# Redesigning a Minibinder Against a Bacterial Glutathione S-Transferase Domain

The target is a glutathione S-transferase N-terminal domain-containing protein from Gammaproteobacteria, and the binder is a minibinder.

Target sequence: MILKFLRNAIGMLVAFISFLTLPKKKQRSIEEQQVVNAEAEKLKLYQFYGCPFCIKTRRIIYKLDLPIEYRGAQEGSEYRIELQNEGGMVQVPCLRIEKEDGVEWLYESSAIIDYLETKFA

Starting binder sequence: QDPLDELLDFLAYDLPMLLAAELVPDPEARAQLRAIAAEWLALRADPNATRKQLRAVLRRYREVLRRYPEAYETFNFWGYQ

Co-folded model of the target and the binder:
Amino acid sequence: MILKFLRNAIGMLVAFISFLTLPKKKQRSIEEQQVVNAEAEKLKLYQFYGCPFCIKTRRIIYKLDLPIEYRGAQEGSEYRIELQNEGGMVQVPCLRIEKEDGVEWLYESSAIIDYLETKFA
Amino acid sequence: QDPLDELLDFLAYDLPMLLAAELVPDPEARAQLRAIAAEWLALRADPNATRKQLRAVLRRYREVLRRYPEAYETFNFWGYQ
Repeated sequence: MILKFLRNAIGMLVAFISFLTLPKKKQRSIEEQQVVNAEAEKLKLYQFYGCPFCIKTRRIIYKLDLPIEYRGAQEGSEYRIELQNEGGMVQVPCLRIEKEDGVEWLYESSAIIDYLETKFA
Repeated sequence: QDPLDELLDFLAYDLPMLLAAELVPDPEARAQLRAIAAEWLALRADPNATRKQLRAVLRRYREVLRRYPEAYETFNFWGYQ
């Protein structure tokens, strides 16, 4: 369908421009960064590469220098199935937060950005 | 400041809100959605607006829109890949 093609093309173009214009990374001491890296291992971002919501979120992740694993939730992905069944709905971006007592699924790019900036800025 | 923020906000929120409202057949609901979209645009232009305020407006928009499946799909244009 031509609308899906245009969506994907525009999304890929904006993602490319985003890559070329990435902000400077936050600087931390080695000790602080080690703590951040350990905390970031508990986080996974379910996302689409060319989605503007996801692009906004990934730019913040990059700026905060967080080694968060990205999981593509496109059609056919096992991560899409996990997002539906465990998270409750196929909506991206979604931050999967591993905790001692279970997993939290945080939806909405603005809420995800607030969480990351509060925890890691 | 992020140099792409305006473009990303426009593509992610502004355009879908404006387009989705026009697909709602009930005139009263359509007017309500247009009013909420106008509130959104005003808040986006306000340098003192917080993300919490913007999320609250977005939530109200979605609550009305959820009753109209075709418009709801258009609003979630980017999220159904």

The structures here are computed models, and every statement about binding rests on them as a prediction, not a laboratory measurement.

## Glutamine 81 to aspartate

Residue 81 ends the binder's C-terminal tail. In the starting design, Gln81 packed against the target's Phe48. The mutation replaced this neutral side chain with a shorter, negatively charged one.

Carrying aspartate 81, the binder was predicted to bind better than the starting design, and the mutation was kept. Asp81 itself made no steady contact with the target. Nearby, the binder's Trp78 gained packing on Gly11, while Asp2, Leu11 and Phe77 each lost a contact. These changes do not explain the gain.

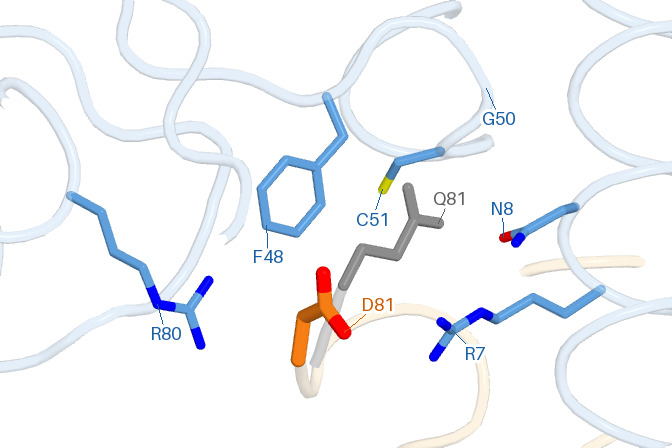
Glutamine 81 to aspartate, with the old side chain in gray, the new one in orange and the target's Arg7, Asn8, Phe48, Gly50, Cys51 and Arg80 in blue. These views use one predicted model apiece and draw its polar contacts as dashes; the discussion ignores those that don't recur across predictions.

## Glycine 79 to phenylalanine

Gly79 lies in the same tail, where it only grazed the target's Phe53. The mutation put a large aromatic ring where there had been no side chain.

Binding was predicted to deteriorate relative to the working design, so glycine stayed. Phe79 did pack on the target's Phe53 and Gln91, so the added contact did not pay. Perhaps so bulky a side chain suits this tight stretch of tail poorly.

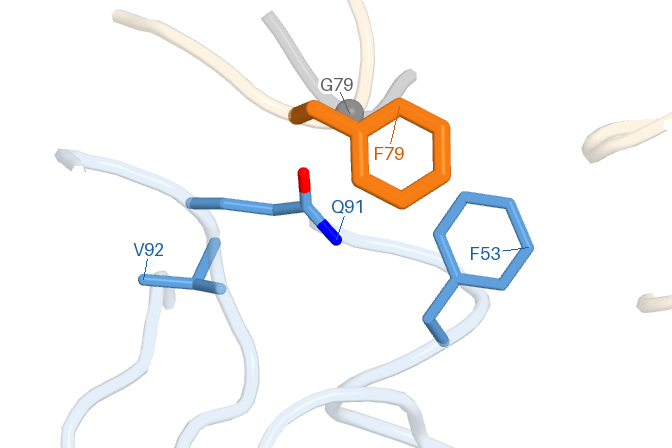
Glycine 79 to phenylalanine, beside the target's Phe53, Gln91 and Val92.

## Phenylalanine 77 to asparagine, with glycine 79 to serine

Two tail mutations were made together. Phe77 packed on the target's Arg7, and Gly79 again touched Phe53 only lightly. Both replacements were small and polar.

Introducing the pair gave a large predicted decline in binding, and neither mutation was kept. The model could not place the altered binder reliably, so there are no new contacts to read. Asparagine offers less nonpolar surface than phenylalanine, which may have weakened the tail's hold, but the two effects cannot be separated.

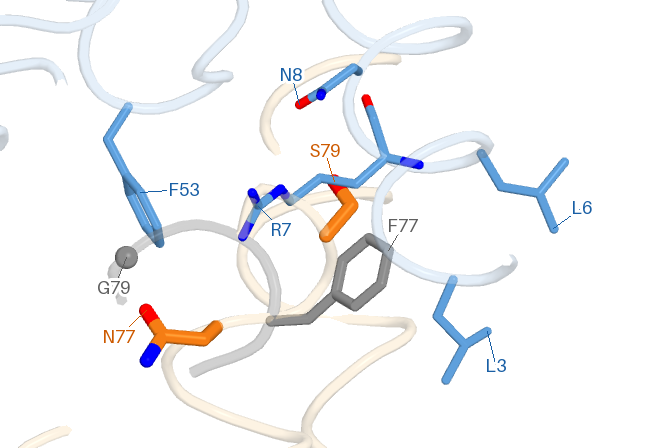
Phenylalanine 77 to asparagine and glycine 79 to serine, laid onto the earlier design's pose near the target's Leu3, Leu6, Arg7, Asn8 and Phe53.

## Leucine 11 to glycine

Leu11 sits on the binder's first helix, where it lightly touched the target's Val14. The mutation removed its side chain altogether.

The interface was predicted to be far less stable than before, and leucine was retained. Again, no dependable placement of the binder emerged. The loss looks large for so light a contact, but glycine also makes helices more flexible, so the damage may have reached beyond this one side chain.

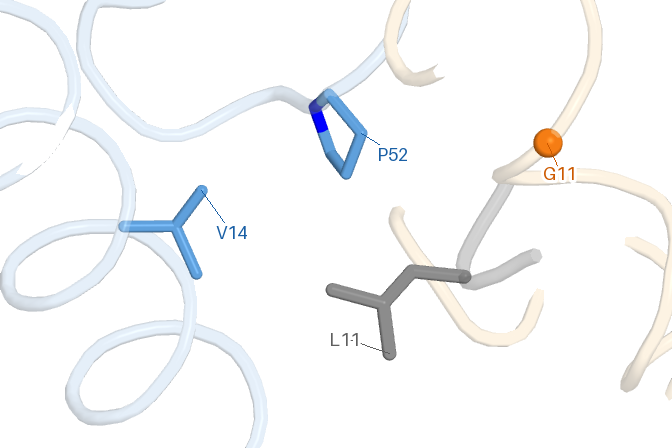
Leucine 11 to glycine, laid onto the earlier design's pose near the target's Val14 and Pro52.

## Leucine 4 to valine

Leu4, near the start of helix 1, packed on the target's Ile17, Ser18 and Arg59. Valine is also nonpolar, but shorter and branched closer to the backbone.

Carrying valine 4, the binder was predicted to bind better than the working design, and the mutation was adopted. Val4 kept its packing on Ser18 and Arg59 and exchanged Ile17 for Thr21. The binder's neighboring Asp5 switched its salt bridge from the target's Lys56 to Arg59. The smaller side chain may simply fit this surface better.

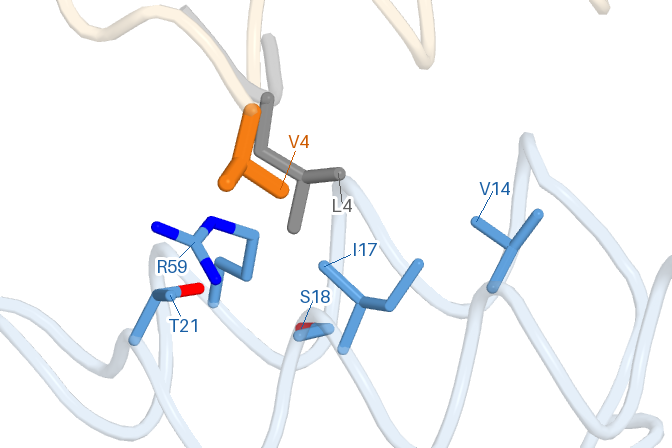
Leucine 4 to valine, against the target's Val14, Ile17, Ser18, Thr21 and Arg59.

## Arginine 62 to phenylalanine, with aspartate 81 to asparagine

On helix 3, Arg62 lightly touched the target's Glu108. In the tail, Asp81 was now modelled packing on Phe53, Glu108 and Ser109, with side-chain hydrogen bonds to Ser109 and backbone hydrogen bonds to Gln91 and Glu108. The pair of mutations removed a charge at each site.

Binding was predicted to deteriorate greatly, and both mutations were dropped. Phe62 found no steady contact. Asn81 moved to Phe48, Arg7 and Arg80, leaving Ser109 behind. The binder's Arg51 also lost its salt bridge with Asp114. Losing charge may have hurt, though the pair does not show at which site.

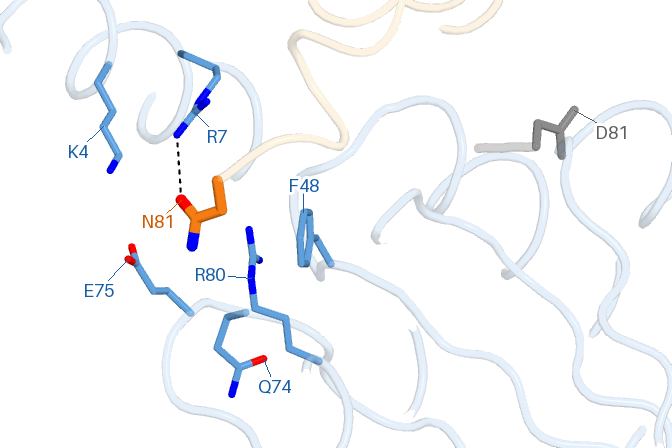
Aspartate 81 to asparagine, with the old binder laid onto the new pose, near the target's Lys4, Arg7, Phe48, Gln74, Glu75 and Arg80.

## Leucine 58 to arginine, with phenylalanine 77 to isoleucine

Leu58, on helix 3, made no steady contact with the target. Phe77, in the tail, packed on Arg7. One mutation introduced a long, charged side chain, and the other exchanged an aromatic ring for a compact nonpolar group.

Introducing both gave a predicted improvement in binding, and both entered the working design. Arg58 packed on the target's Phe53. Ile77 packed on Leu3 as well as Arg7, and its backbone hydrogen-bonded to Arg7. These added contacts may account for the gain, but the pair does not divide the credit.

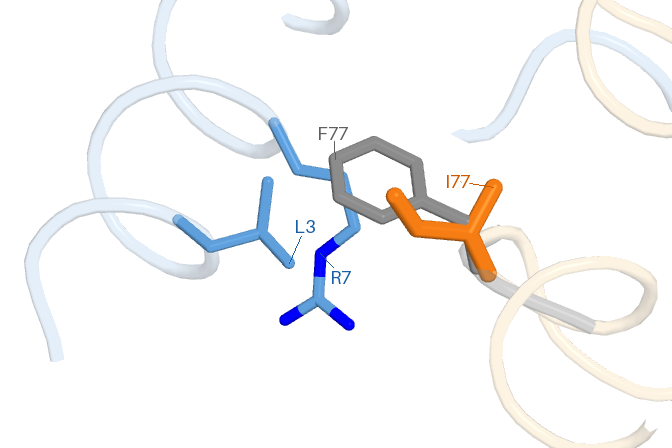
Phenylalanine 77 to isoleucine, beside the target's Leu3 and Arg7.

## Tryptophan 78 to histidine

Trp78 reached from the tail into a group of target residues, packing on Arg7, Ile10, Gly11, Pro52 and Phe53. Histidine keeps an aromatic ring, but a smaller and more polar one.

The interface was predicted to be far less stable, and tryptophan remained. The model found no trustworthy placement for the variant. Histidine probably cannot replace the broad nonpolar surface that tryptophan supplied here.

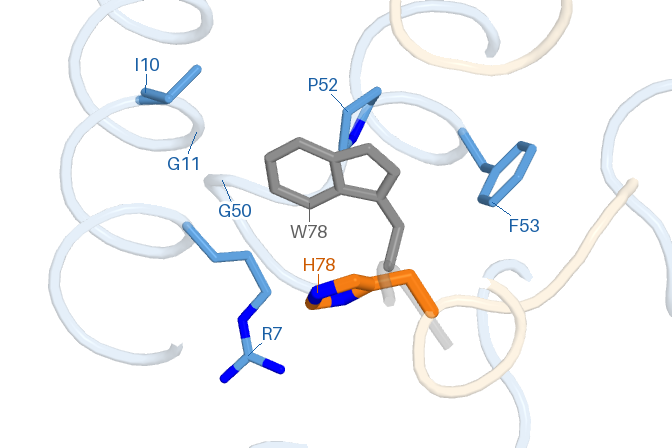
Tryptophan 78 to histidine, laid onto the earlier design's pose near the target's Arg7, Ile10, Gly11, Gly50, Pro52 and Phe53.

## Leucine 11 to phenylalanine, with arginine 51 to glutamine

Leu11 now packed on the target's Ile10 and Val14. Arg51, on helix 3, packed on Ser110, Ile113 and Asp114 and formed salt bridges with Asp114 and Glu117. The mutations enlarged the first side chain and removed the charge from the second.

Carrying the pair, the binder was predicted to bind far worse than the working design, which was left unchanged. Phe11 kept the same two partners, whereas Gln51 only brushed Ser110 and Asp114. Losing a positive charge opposite two acidic residues is a likely contributor, but the larger ring at 11 cannot be cleared of blame.

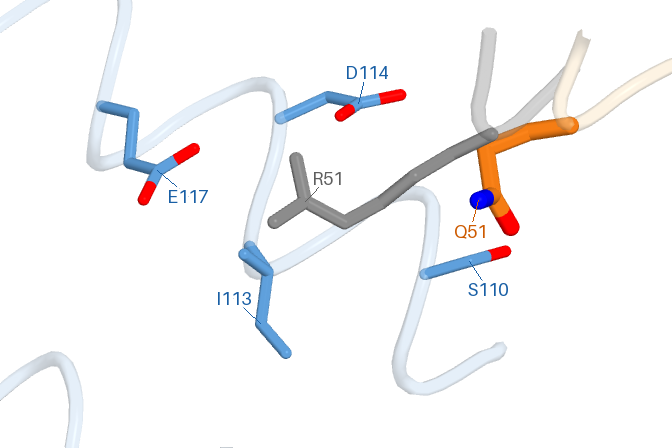
Arginine 51 to glutamine, facing the target's Ser110, Ile113, Asp114 and Glu117.

## Arginine 58 to methionine

Arg58 packed on the target's Phe53. Methionine is also long and flexible, but uncharged.

Binding was predicted to deteriorate, and arginine was kept. Met58 made no steady contact. The binder's Arg55 lost its hydrogen bond to the backbone of Ser110 and its packing on Ala111, although Leu7 and Tyr13 each gained a contact. The loss of the Phe53 contact may be the cause, which would suggest that Arg58 is useful in this design.

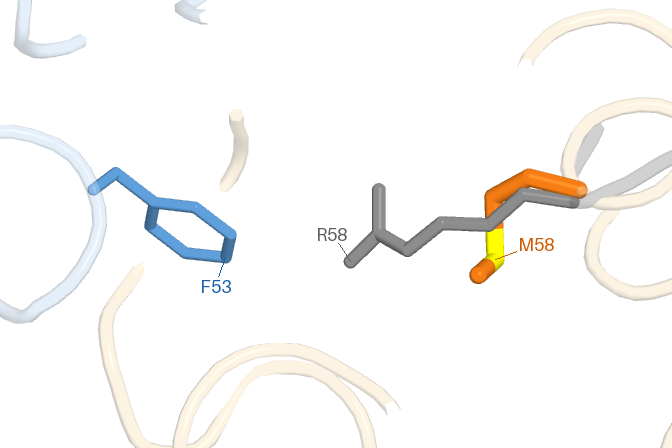
Arginine 58 to methionine, beside the target's Phe53.

## Arginine 59 to glutamine

The binder's Arg59, next along helix 3, barely reached the target's Glu108. Glutamine is shorter and carries no charge.

Introducing glutamine 59 gave no predicted shift in binding, so the working design stayed as it was. Gln59 made no steady contact. The original touch was so slight that its loss probably mattered little.

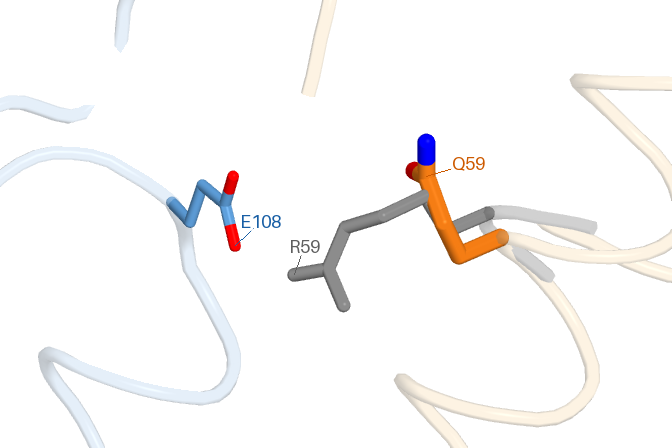
Arginine 59 to glutamine, near the target's Glu108.

## Aspartate 81 to glutamine

Asp81 packed on the target's Phe53, Glu108 and Ser109, and its side chain hydrogen-bonded to Ser109. The mutation restored the starting residue, now in the company of the other accepted changes.

The interface was predicted to be less stable than before, and aspartate was kept. Gln81 packed on Phe48, while its backbone hydrogen-bonded to Glu75 and Arg80. Leu11, Ala12 and Trp78 gained contacts, but Val4, Tyr13 and Tyr80 lost some. The longer, neutral side chain may be less suited to the site beside Ser109.

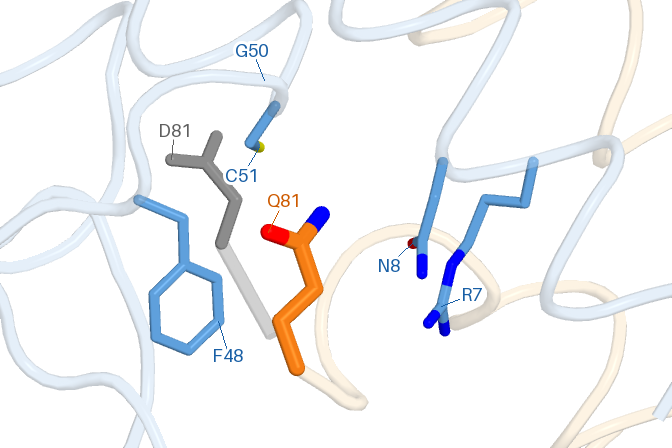
Aspartate 81 to glutamine, with the old binder laid onto the new pose, near the target's Arg7, Asn8, Phe48, Gly50 and Cys51.

## Aspartate 81 to leucine

Here the same aspartate, with its side-chain hydrogen bonds to the target's Ser109, was replaced by a nonpolar residue.

Carrying leucine 81, the binder was predicted to bind far worse than the working design, and the mutation was rejected. Leu81 packed on Arg7, Phe48 and Cys51. Its side chain cannot form hydrogen bonds, so the new packing probably failed to make up for those lost at Ser109.

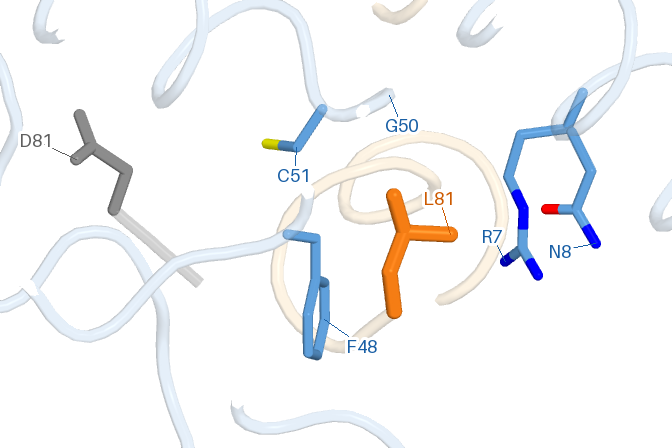
Aspartate 81 to leucine, with the old binder laid onto the new pose, near the target's Arg7, Asn8, Phe48, Gly50 and Cys51.

## Aspartate 5 to asparagine, with aspartate 81 to isoleucine

On helix 1, Asp5 formed a salt bridge with the target's Arg59. Asp81 held its place beside Phe53, Glu108 and Ser109. Both mutations removed a negative charge, and the second also brought in a nonpolar side chain.

Binding was predicted to deteriorate greatly, and both aspartates stayed. Asn5 hydrogen-bonded to Lys56 instead of pairing with Arg59. Ile81 packed on Phe48, with a backbone hydrogen bond to Arg80. Lost polar and charged contacts may explain the decline, but the share due to Asn5 is unknown.

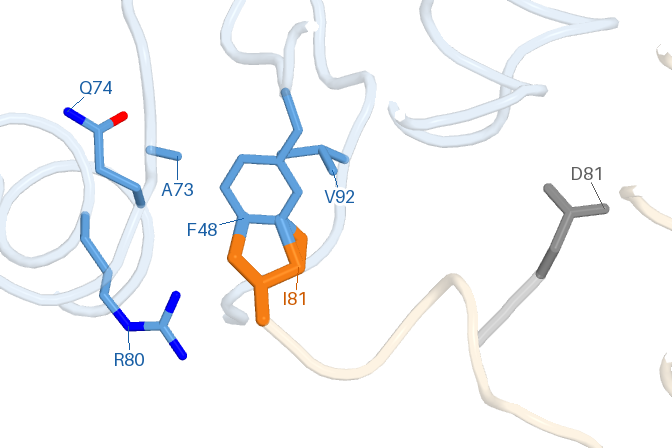
Aspartate 81 to isoleucine, with the old binder laid onto the new pose, near the target's Phe48, Ala73, Gln74, Arg80 and Val92.

## Tryptophan 78 to phenylalanine, with aspartate 81 to glutamine

Trp78 packed on the target's Arg7, Ile10, Gly11, Pro52 and Phe53, and Asp81 on Phe53, Glu108 and Ser109. The first mutation kept an aromatic ring but made it smaller; the second lengthened the side chain and removed its charge.

Introducing the two together gave a predicted decline in binding, and neither was carried forward. Phe78 kept only Arg7 and Pro52. Gln81 stayed near Phe53 and Glu108, its side chain hydrogen-bonding to the backbones of Val92 and Ser109. The smaller ring may have cost packing, but glutamine 81 alone had already been predicted to weaken binding.

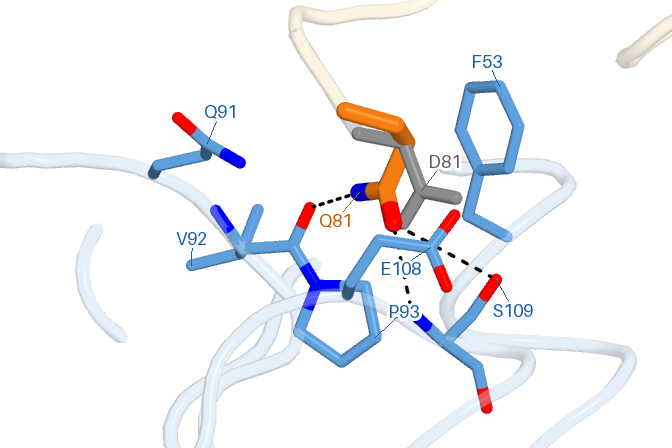
Aspartate 81 to glutamine in the paired design, near the target's Phe53, Gln91, Val92, Pro93, Glu108 and Ser109.

## Tyrosine 80 to phenylalanine, with aspartate 81 to glycine

Tyr80 packed on the target's Gln91, next to Asp81 with its contacts at Ser109. The mutations removed a hydroxyl group from one residue and the whole side chain from the other.

The interface was predicted to be far less stable, and the working design kept both residues. Phe80 grazed Arg7, Phe48 and Val90, and Gly81 did little more than touch Phe48 and Arg80. Glycine has no side chain with which to hold Ser109, a plausible part of the loss, though the effect of Phe80 remains unseparated.

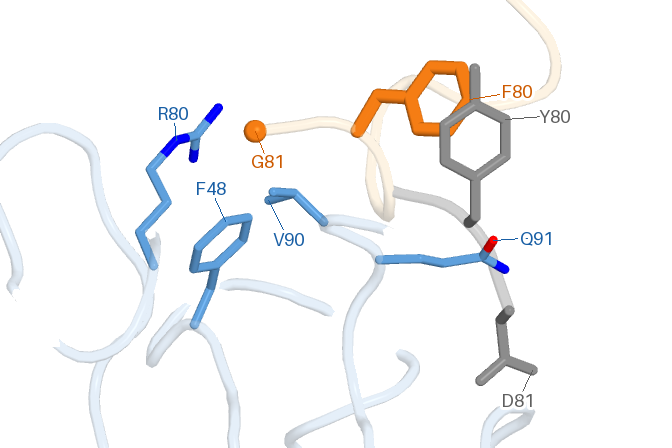
Tyrosine 80 to phenylalanine and aspartate 81 to glycine, with the old binder laid onto the new pose, near the target's Phe48, Arg80, Val90 and Gln91.

## Tryptophan 78 to valine

The broad ring system of Trp78, packed among Arg7, Ile10, Gly11, Pro52 and Phe53 of the target, was replaced by a small, branched nonpolar side chain.

Carrying valine 78, the binder was predicted to bind far worse than the working design, and tryptophan was retained. No reliable placement was obtained. Valine is nonpolar, so polarity is not the difficulty; it is probably too small to cover the same surface.

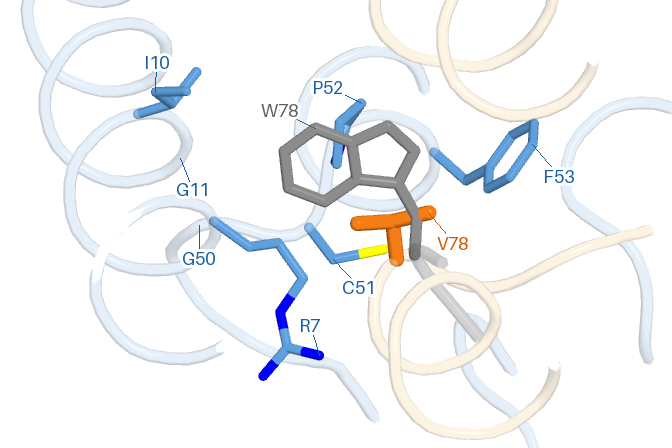
Tryptophan 78 to valine, near the target's Arg7, Ile10, Gly11, Gly50, Cys51, Pro52 and Phe53.

## Isoleucine 77 to tryptophan

Ile77 packed on the target's Leu3 and Arg7, with a backbone hydrogen bond to Arg7. The mutation put a much larger aromatic side chain in its place.

Binding was predicted to deteriorate, and isoleucine stayed. Trp77 still packed on Arg7, but the contact with Leu3 and the backbone hydrogen bond were gone. Leu11 and Asp81 each lost a contact too, while Tyr13 gained a hydrogen bond to Ser109. The ring may be too large for the position Ile77 occupied.

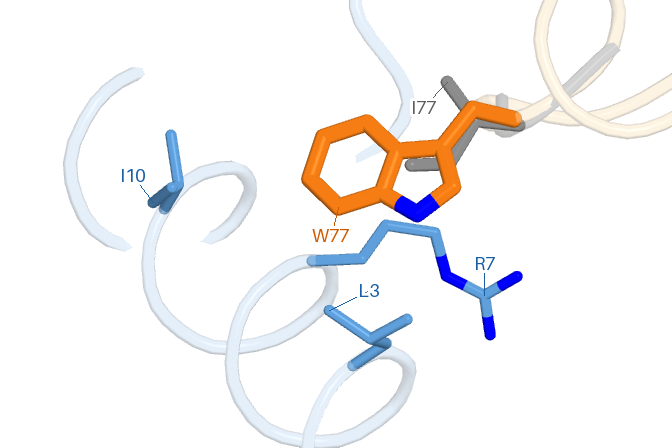
Isoleucine 77 to tryptophan, near the target's Leu3, Arg7 and Ile10.

## Arginine 55 to histidine, with arginine 59 to isoleucine

On helix 3, Arg55 packed on the target's Ser110 and Ala111, hydrogen-bonded to Ser110 and formed a salt bridge with Asp114. Arg59 lightly touched Glu108. The mutations exchanged one arginine for a shorter ring and the other for a nonpolar side chain.

Introducing the pair gave no predicted shift in binding, so the working design was left unchanged. His55 hydrogen-bonded to Glu108, and Ile59 made no steady contact. Given all that Arg55 lost, the contacts alone do not explain the even result.

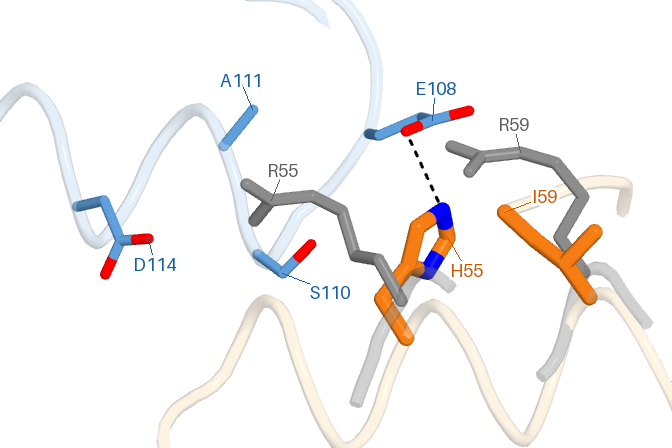
Arginine 55 to histidine and arginine 59 to isoleucine, near the target's Glu108, Ser110, Ala111 and Asp114.

## The final design

The best design combined leucine 4 to valine, leucine 58 to arginine, phenylalanine 77 to isoleucine and glutamine 81 to aspartate. It was predicted to bind far better than the starting design.

Final binder sequence: QDPVDELLDFLAYDLPMLLAAELVPDPEARAQLRAIAAEWLALRADPNATRKQLRAVRRRYREVLRRYPEAYETFNIWGYD

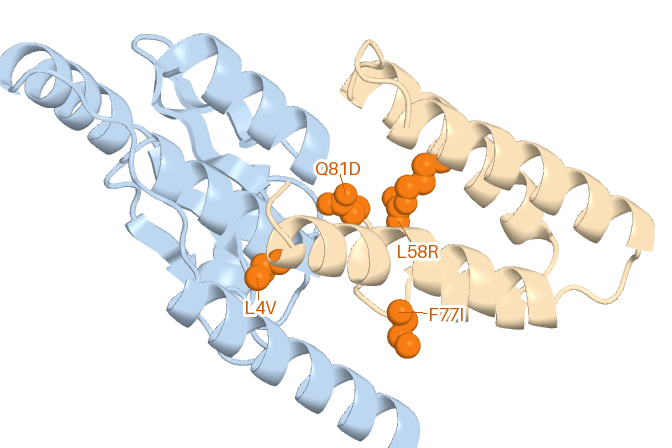
The whole final complex, with the target in pale blue, the binder in pale orange and the side chains that differ from the start shown as orange spheres.

## What this target wants from a binder

The predictions favor a tail that presents a large aromatic side chain at 78, a compact nonpolar one at 77 and an aspartate at 81. Trp78 covers the target's Arg7, Ile10, Gly11, Pro52 and Phe53; histidine and valine were both predicted to do far worse there, while phenylalanine was tried only alongside a change at 81. At 77, isoleucine suits Leu3 and Arg7 better than tryptophan did. At 81, every replacement tried in the later designs accompanied a predicted loss, and glutamine and leucine did so on their own. Glycine is the safer choice at 79, since phenylalanine was unfavorable and serine was tested only in a pair.

On helix 1, the predictions favor valine at 4 and a leucine at 11, where glycine was very unfavorable and phenylalanine remains unresolved. On helix 3, arginine at 58 is favored over methionine for its packing on Phe53. Arginine at 51 fits the acidic Asp114 and Glu117, though its value was not isolated. Positions 55 and 59 appear more tolerant: glutamine at 59 was neutral, as was the paired change at both sites.

What the predictions advise against is shrinking Trp78, enlarging residue 77, or giving up the aspartate at 81 for packing elsewhere. New contacts are not enough in themselves: phenylalanine 79 and leucine 81 both gained packing, and both were predicted to weaken binding.